Substitutions in a nanobody designed against a Rhizobium Rap1a protein

The target is a Rap1a immunity protein domain-containing protein from Rhizobium.

Target sequence: MFSKFIGNLIAVTLCAAPMMAQDLKSRSTYDDTPIVCAAYFRMLVRAYEDDGDQLGAKQYMERFNRSYTQGQANITSVGGTEEEAHKVTQRFIDIISEMAEKRQEPALKSLVAMCNRQFP

Starting nanobody, numbered sequentially along the chain: QVQLQESGGGLVQAGGSLRLSCAASGSTISGYRMGWYRQAPGKQRELVAVIGNVRTKYADSVKGRFTISRDNAKNTVYLQMDSLRPEDTAVYYCNAEPKGFVSLEYWGQGTQVTVSS

Predicted complex (target, then binder):
């Protein structure tokens, strides 16, 4: 059920999400890198919009669109829905936000580097 | 990780001016929301000014007297302080907040500003 990234995160960080992604619970593992990066890029779009930086926001929106399109396709290839893709994206936004609150800087640095490499 | 070093503090007479600088190293400031905070003895640290790539915001107590600016080519943020008052006396701290990660911020060591009457 859980992706490689989610499985690794759950093993390191206690996750109280027994009911999270219930529609994906019995499905094959999928590559969640694109949807993780979509979550990160969506957070950046919001940050640039809040600054009034429309050019920065557009740049990250394009990276969001590319990563989300692939992430949604990965989820649907194992029987998920568009609604589930949205919910999983929000879950990763929450996870990344918590990593920042706990100052998990090496993990955040790795995530940012991975996303910049895969979705330049 | 960004490292921040403040400079430009000192003793100045009321009504005078002072310019603080915050030199950043280890990362470019273009990916950060930069700010100045201050802390007077016995008081809590308070916001003075913040600057993103586009927007600025000032505390009401300094609006019209202080100007925050950034020079991305020099990787430096400035606080121009005009019409200084004794109540502006404080340690001034530079702050950097990476975009997207609002709770992950970095601080300089501070520079003392003393305004005499």
């Amino acid at each position: 059920m859980f992706s490689k990234f989610i499985g690794n995160l759950i093993a390191v960080t206690l996750c109280a999400a027994p009911m999270m992604a219930q529609d994906l619970k019995s499905r094959s593992t999928y590559d969640d890198t694109p949807i993780v990066c979509a979550a990160y890029f969506r957070m950046l779009v919001r940050a640039y919009e809040d600054d009034g930086d429309q050019l920065g926001a557009k740049q990250y929106m394009e990276r969001f669109n590319r990563s989300y399109t692939q992430g949604q396709a990965n989820i649907t290839s194992v029987g998920g829905t568009e609604e589930e893709a949205h919910k999983v994206t929000q879950r990763f936004i929450d996870i990344i936000s918590e990593m920042a609150e706990k100052r998990q800087e090496p993990a955040l640095k790795s995530l940012v580097a991975m996303c910049n490499r895969q979705f330049p | 990780q960004v490292q921040l070093q403040e400079s430009g503090g000192g003793l100045v007479q009321a009504g005078g001016s002072l310019r603080l600088s915050c030199a950043a190293s280890g990362s470019t400031i273009s990916g950060y929301r930069m700010g100045w905070y201050r802390q007077a003895p016995g008081k809590q640290r308070e916001l003075v000014a913040v600057i993103g790539n586009v927007r600025t915001k000032y505390a009401d107590s300094v609006k019209g007297r202080f100007t925050i600016s950034r020079d991305n080519a020099k990787n430096t943020v400035y606080l121009q302080m005009d019409s200084l008052r004794p109540e502006d006396t404080a340690v001034y701290y530079c702050n950097a907040e990476p975009k997207g990660f609002v709770s992950l911020e970095y601080w300089g060591q501070g520079t003392q500003v003393t305004v005499s009457s």

All structures and binding effects here are computed estimates that only experiments could confirm.

The first variant carries Glu105Gln in the binder's CDR3. Its predicted effect on binding, judged against the starting sequence as the working design, is a large reduction. Binder Glu105 hydrogen-bonds to target Arg103 through its backbone, whereas the variant has no reliable docked position. Glutamine keeps that backbone, so the contact does not explain the loss, although the missing negative charge may matter.

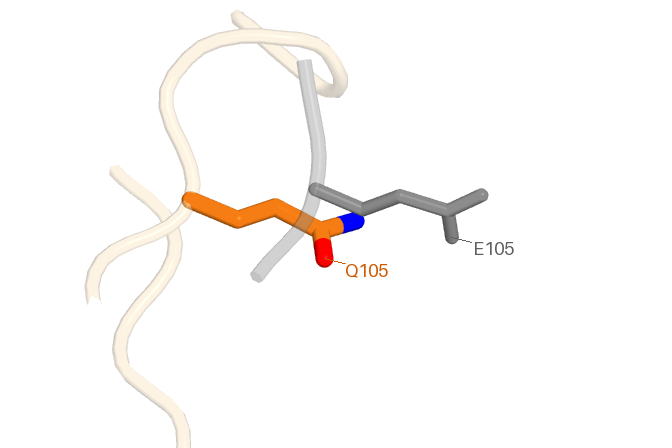
Glu105Gln, with the old side chain gray and the new one orange; target residues, blue in these close-ups, are too distant to appear. The close-ups each come from a single predicted structure, whose polar contacts are dashed; a bond that most other predictions lack is treated as absent in the text.

The model says that Gly31Ile in CDR1, together with Gly100Pro in CDR3, greatly weakens the interface. Binder Gly31 has no stable contact, and Gly100 only grazes target Met43, Leu44 and Ala47. Replacing both glycines restricts two loops at once, which might explain why the variant cannot be placed with confidence, but their effects are inseparable here.

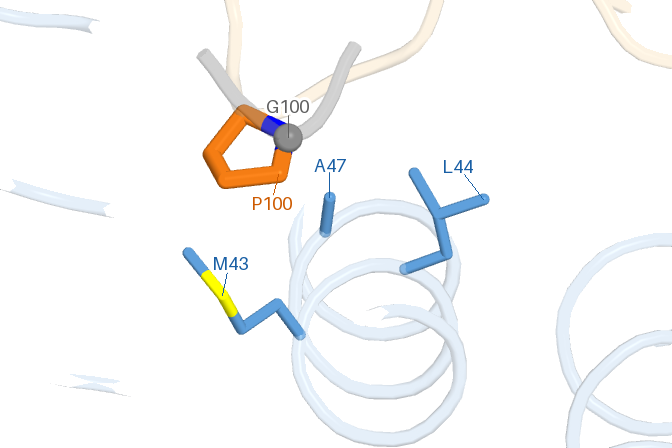
Gly100Pro with target Met43, Leu44 and Ala47.

Lys99Ile pushes predicted binding downward. Binder Lys99, in CDR3, lies against target Tyr48 and forms a salt bridge with target Asp51. With isoleucine, no dependable binding mode emerges. This shorter, branched side chain probably gives up the ionic contact without supplying enough packing in return.

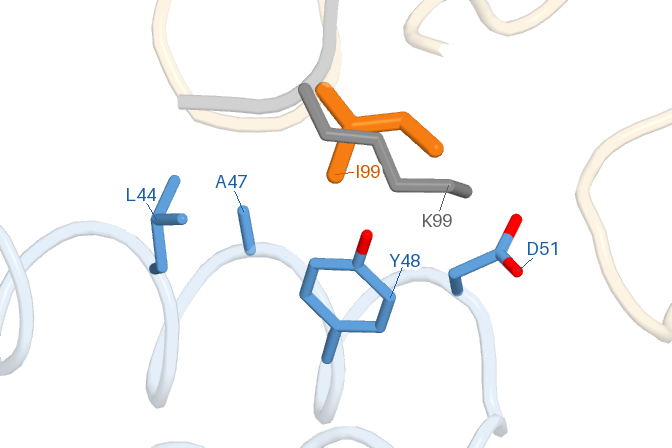
Lys99Ile with target Leu44, Ala47, Tyr48 and Asp51.

For binding to the target, Asn53Asp in CDR2 is predicted to be very harmful. Binder Asn53 hydrogen-bonds to target Asp53 and, through its backbone, to target Asp51, while the variant's placement is uncertain. Aspartate loses the side-chain hydrogen-bond donor and brings a negative charge toward two carboxylates, so repulsion is a likely cause.

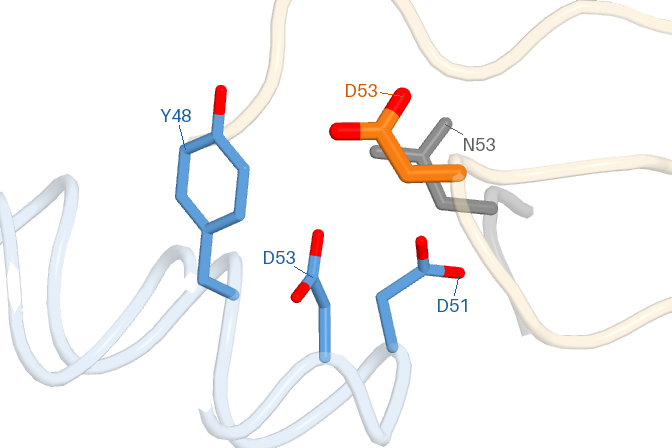
Asn53Asp with target Tyr48, Asp51 and Asp53.

Judged against the working design, Pro98Leu with Gly100Pro confers improved predicted binding. In CDR3, Pro98 has no lasting contact, but Leu98 reaches target Leu108 and Val112. Pro100 sits against target Tyr40, Met43 and Leu44, where glycine offered little surface. Both substitutions plausibly bury more nonpolar area on the target's helices, though neither can be credited alone. Proline is evidently acceptable at binder position 100 in this context, and the pair enters the working design.

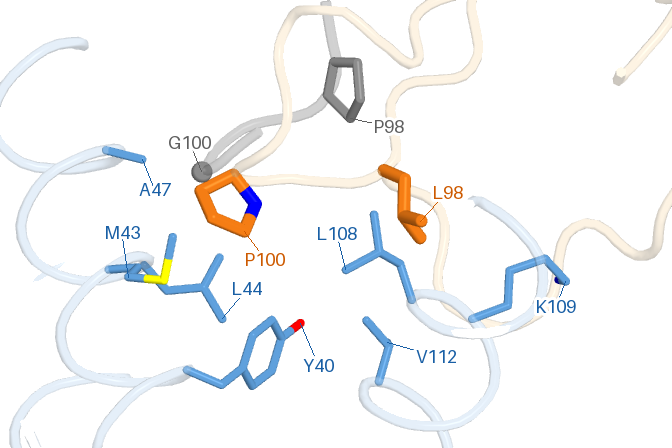
Pro98Leu and Gly100Pro with target Tyr40, Met43, Leu44, Leu108 and Val112.

The variant combining Asn53Lys and Leu98Val is predicted to be strongly affinity-lowering. In the updated working design, binder Asn53 hydrogen-bonds to target Arg63, and Leu98 rests on target Leu108 and Val112. The variant yields no convincing complex. Lysine may be repelled by the arginine, valine may be too short to reach the hydrophobic pair, or both.

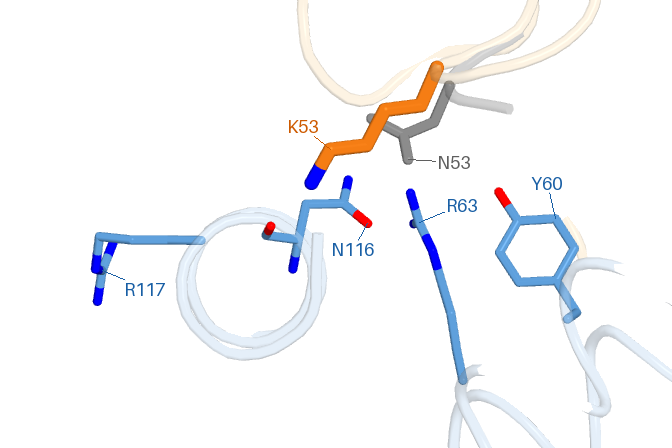
Asn53Lys, laid onto the earlier design's pose, with target Tyr60, Arg63, Asn116 and Arg117.

The computed effect of Phe101Tyr on binding is a steep reduction. Binder Phe101, in CDR3, nestles among target Tyr40, Ile96, Ala100 and Leu108, and with tyrosine the docking becomes unreliable. The only chemical difference is a hydroxyl group, which suggests that this largely nonpolar pocket lacks either room or a hydrogen-bond partner for it.

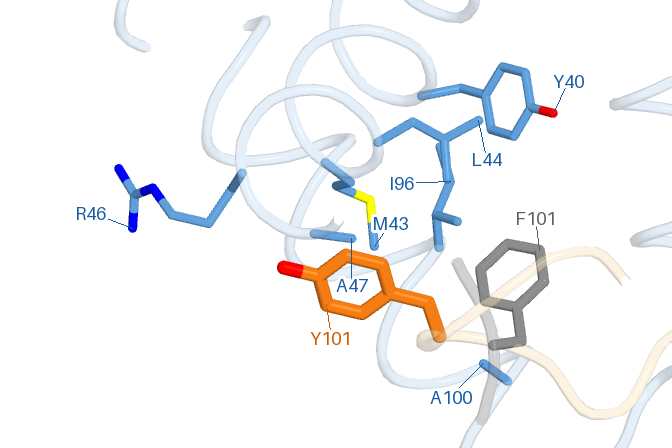
Phe101Tyr with target Tyr40, Met43, Leu44, Ile96 and Ala100.

According to the model, Leu98Arg with Val102Leu severely weakens the interface, leaving no well-defined binding mode. Binder Val102 has no consistent target contact, whereas Leu98 covers target Leu108 and Val112. Placing a charged arginine on that hydrophobic patch is the more obvious liability, but an effect of Leu102 on the shape of CDR3 cannot be excluded.

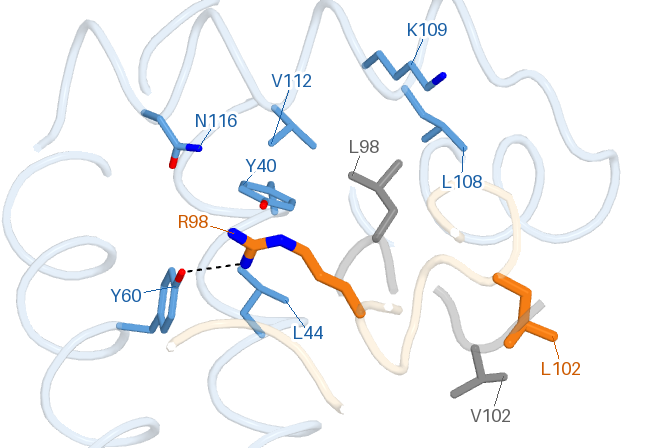
Leu98Arg and Val102Leu with target Leu44, Tyr60, Leu108, Lys109 and Val112.

Together, Val54Ser and Phe101Trp drive predicted binding sharply downward. Binder Val54, in CDR2, lies against target Gln59, Tyr60 and Arg63, while Phe101 occupies its pocket by target Ile96 and Leu108. The variant cannot be docked reliably. Serine offers less nonpolar surface than valine, and tryptophan may overfill the pocket, so either could be responsible.

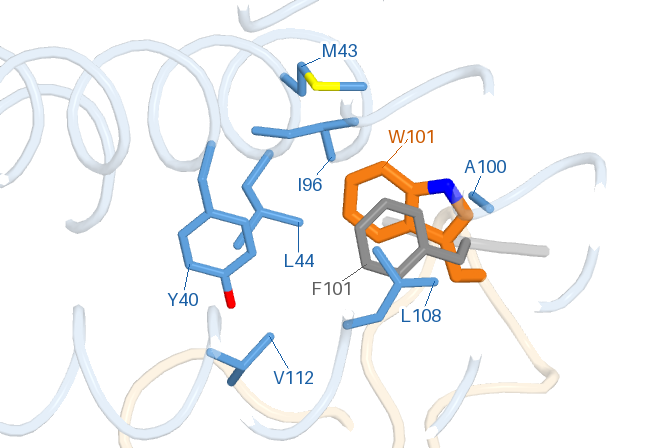
Phe101Trp with target Tyr40, Met43, Ile96, Ala100 and Leu108.

For binding, Val54Glu is expected to be harmful. Valine's packing against target Gln59, Tyr60 and Arg63 disappears, and glutamate finds no stable partner, not even the arginine. Binder Ser103 gains a hydrogen bond to the backbone of target Ala100, but this apparently does not compensate. Binder position 54 seems better served by a compact nonpolar group.

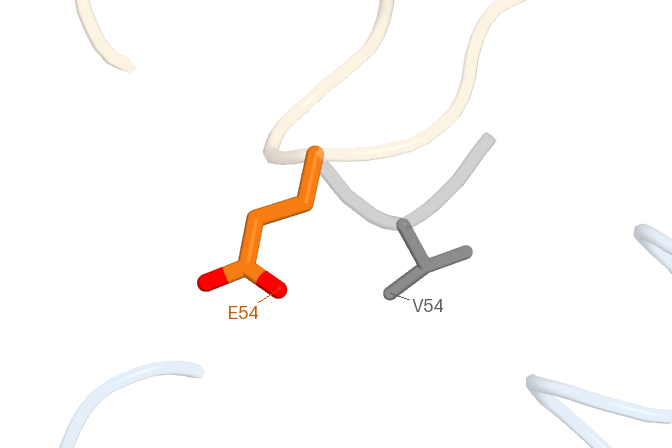
Val54Glu, with the old binder laid onto the new pose and no target residue near enough to draw.

Relative to the working design, Thr56Ile with Lys99Phe confers stronger predicted binding. Neither threonine nor isoleucine at CDR2 position 56 holds a target contact. Phe99 gives up lysine's salt bridge to target Asp51, but keeps target Tyr48 and adds Leu44 and Ala47. Elsewhere, binder Arg55 comes to lie on target Tyr48, and Pro100 loses touch with target Tyr40.

The salt bridge is therefore dispensable, and a broad aromatic ring may cover this helix in a way that isoleucine at position 99 cannot. The contacts point to Phe99, although it is not tested alone. Both substitutions are carried forward.

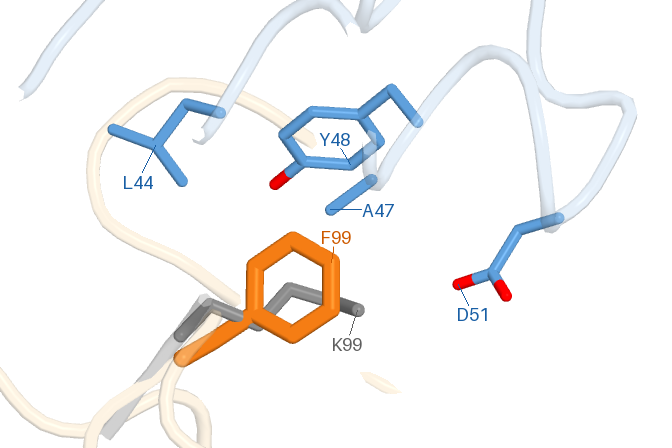
Lys99Phe with target Leu44, Ala47, Tyr48 and Asp51.

The variant pairing Ser30Ile with Phe101Tyr is classed by the model as strongly affinity-lowering. Binder Ser30, in CDR1, merely brushes target Lys109, while Phe101 still fills its nonpolar pocket. No trustworthy complex is obtained. Tyrosine alone was already damaging in the prediction for an earlier design, so it could account for this result, leaving the effect of Ile30 unknown.

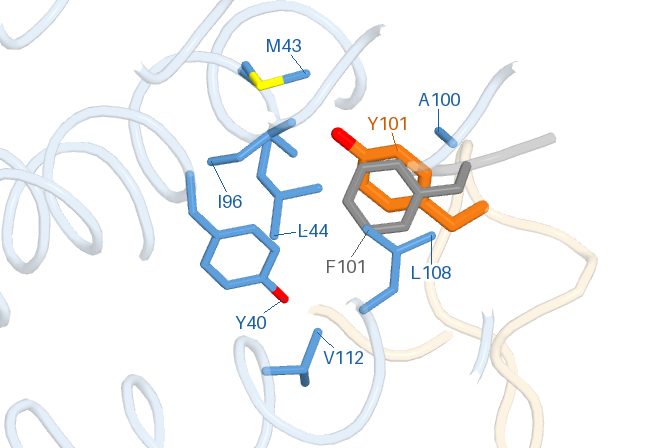
Phe101Tyr with target Tyr40, Met43, Ile96, Ala100 and Leu108.

The predicted effect of Lys57Asn on binding is an improvement. Binder Lys57, in CDR2, makes only glancing contact with target Asp51 and Asp53, whereas Asn57 forms a hydrogen bond to that Asp53. Binder Val54 loses its contact with target Arg63. A short, well-placed amide seems to be worth more here than a flexible positive charge that is merely near the acidic residues. Asn57 joins the working design.

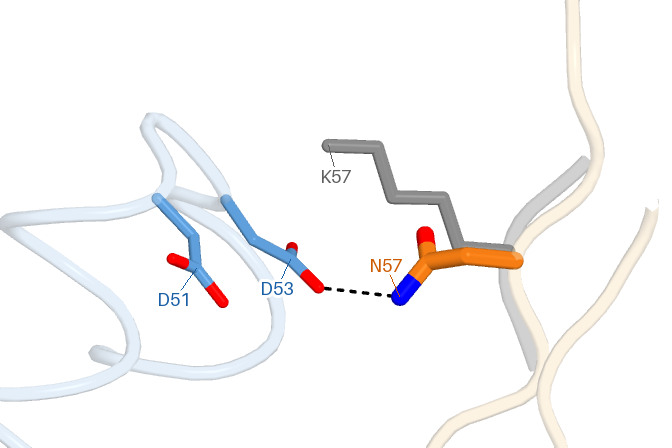
Lys57Asn with target Asp51 and Asp53.

The model indicates that Arg33His with Phe101Trp greatly weakens the interface, and the variant's position on the target is unresolved. Binder Arg33, in CDR1, forms a salt bridge with target Asp51 that the shorter, mostly neutral histidine is unlikely to preserve. Tryptophan may again crowd the pocket around Phe101, but since it never appears alone, its share of the loss is uncertain.

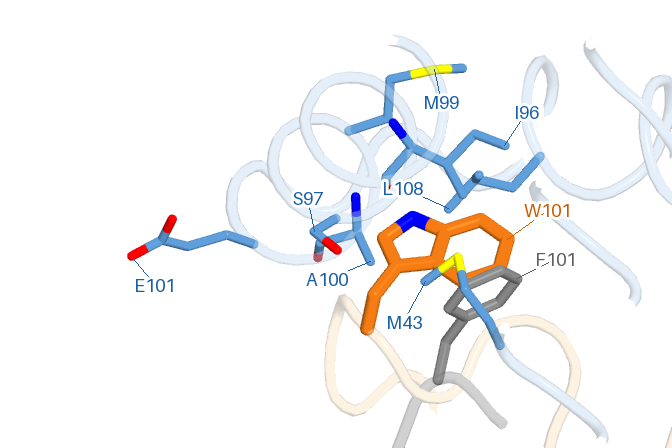
Phe101Trp, laid onto the earlier design's pose, with target Met43, Ile96, Ala100 and Leu108.

Pro100Met sends predicted binding far downward. Binder Pro100 presses against target Met43 and Leu44, while the methionine variant has no secure placement. Since methionine is also nonpolar, hydrophobicity alone seems insufficient. Proline's compact ring may fit better, and its constrained backbone may help position the neighboring Phe99 and Phe101.

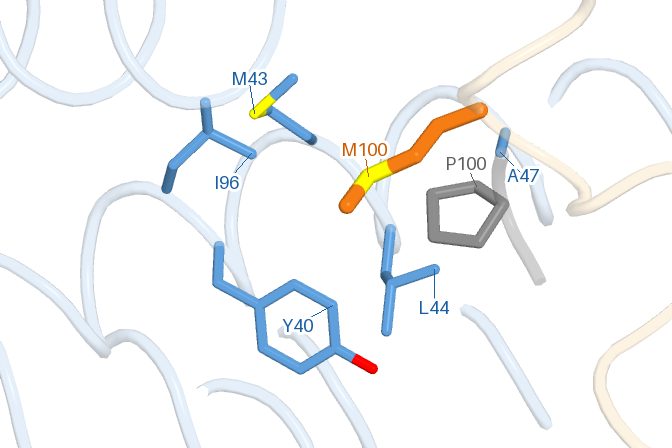
Pro100Met with target Tyr40, Met43, Leu44, Ala47 and Ile96.

For binding to the target, Ser30Pro with Pro100Arg is computed to be very harmful. The variant, which cannot be confidently placed, alters both binder Ser30's faint contact with target Lys109 and Pro100's packing on target Met43 and Leu44. A long, charged arginine probably suits that nonpolar surface poorly, though proline could also distort CDR1.

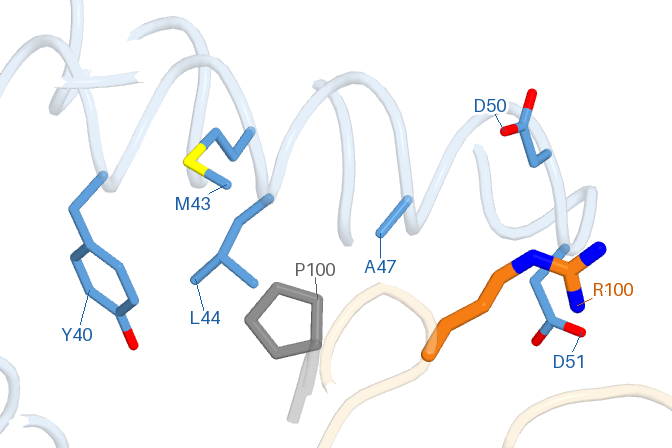
Pro100Arg with target Tyr40, Met43, Leu44, Ala47 and Asp51.

The best design overall is the working design carrying Thr56Ile, Lys57Asn, Pro98Leu, Lys99Phe and Gly100Pro. Its predicted binding is far better than that of the starting nanobody, and its modelled interface is moderately confident.

Final sequence: QVQLQESGGGLVQAGGSLRLSCAASGSTISGYRMGWYRQAPGKQRELVAVIGNVRINYADSVKGRFTISRDNAKNTVYLQMDSLRPEDTAVYYCNAELFPFVSLEYWGQGTQVTVSS

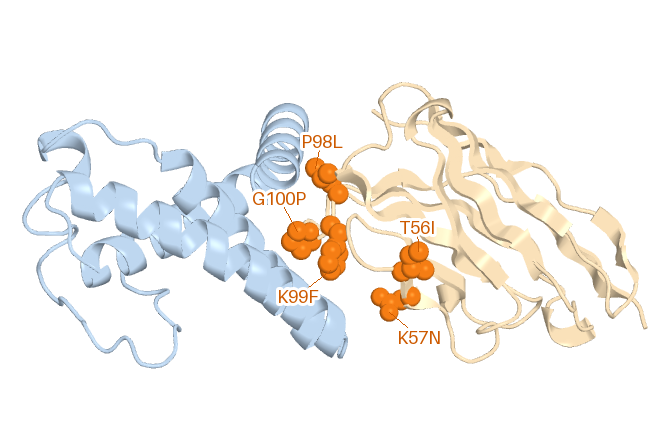
The final complex, with the target pale blue, the binder pale orange and side chains that differ from the start as orange spheres.

For this target, the predictions favor a run of well-fitted nonpolar residues in the binder's CDR3. Leu98 covers target Leu108, Lys109 and Val112, and aromatic Phe99 lies on target Leu44, Ala47 and Tyr48. Compact Pro100 meets target Met43 and Leu44, while Phe101 fills the pocket formed by target Tyr40, Ile96, Ala100 and Leu108. In CDR2, a small hydrophobic residue at position 54 suits target Gln59 and Tyr60.

Around this core, the predictions favor polar partners for the target's charges. Binder Arg33 pairs with target Asp51, and binder Arg55 and Asn57 engage target Asp53. Binder Tyr32 and Tyr106 hydrogen-bond to target Glu105, and binder Ser27 and Thr28 to target Lys109, although these four positions are untested.

The single substitutions argue against a hydroxyl on binder Phe101, methionine at position 100, isoleucine at 99, acidic residues at 53 or 54, and glutamine in place of binder Glu105. Less certainly, because they appear only in pairs, the predictions also disfavor tryptophan at 101, arginine at 98 or 100, valine at 98 and histidine at 33.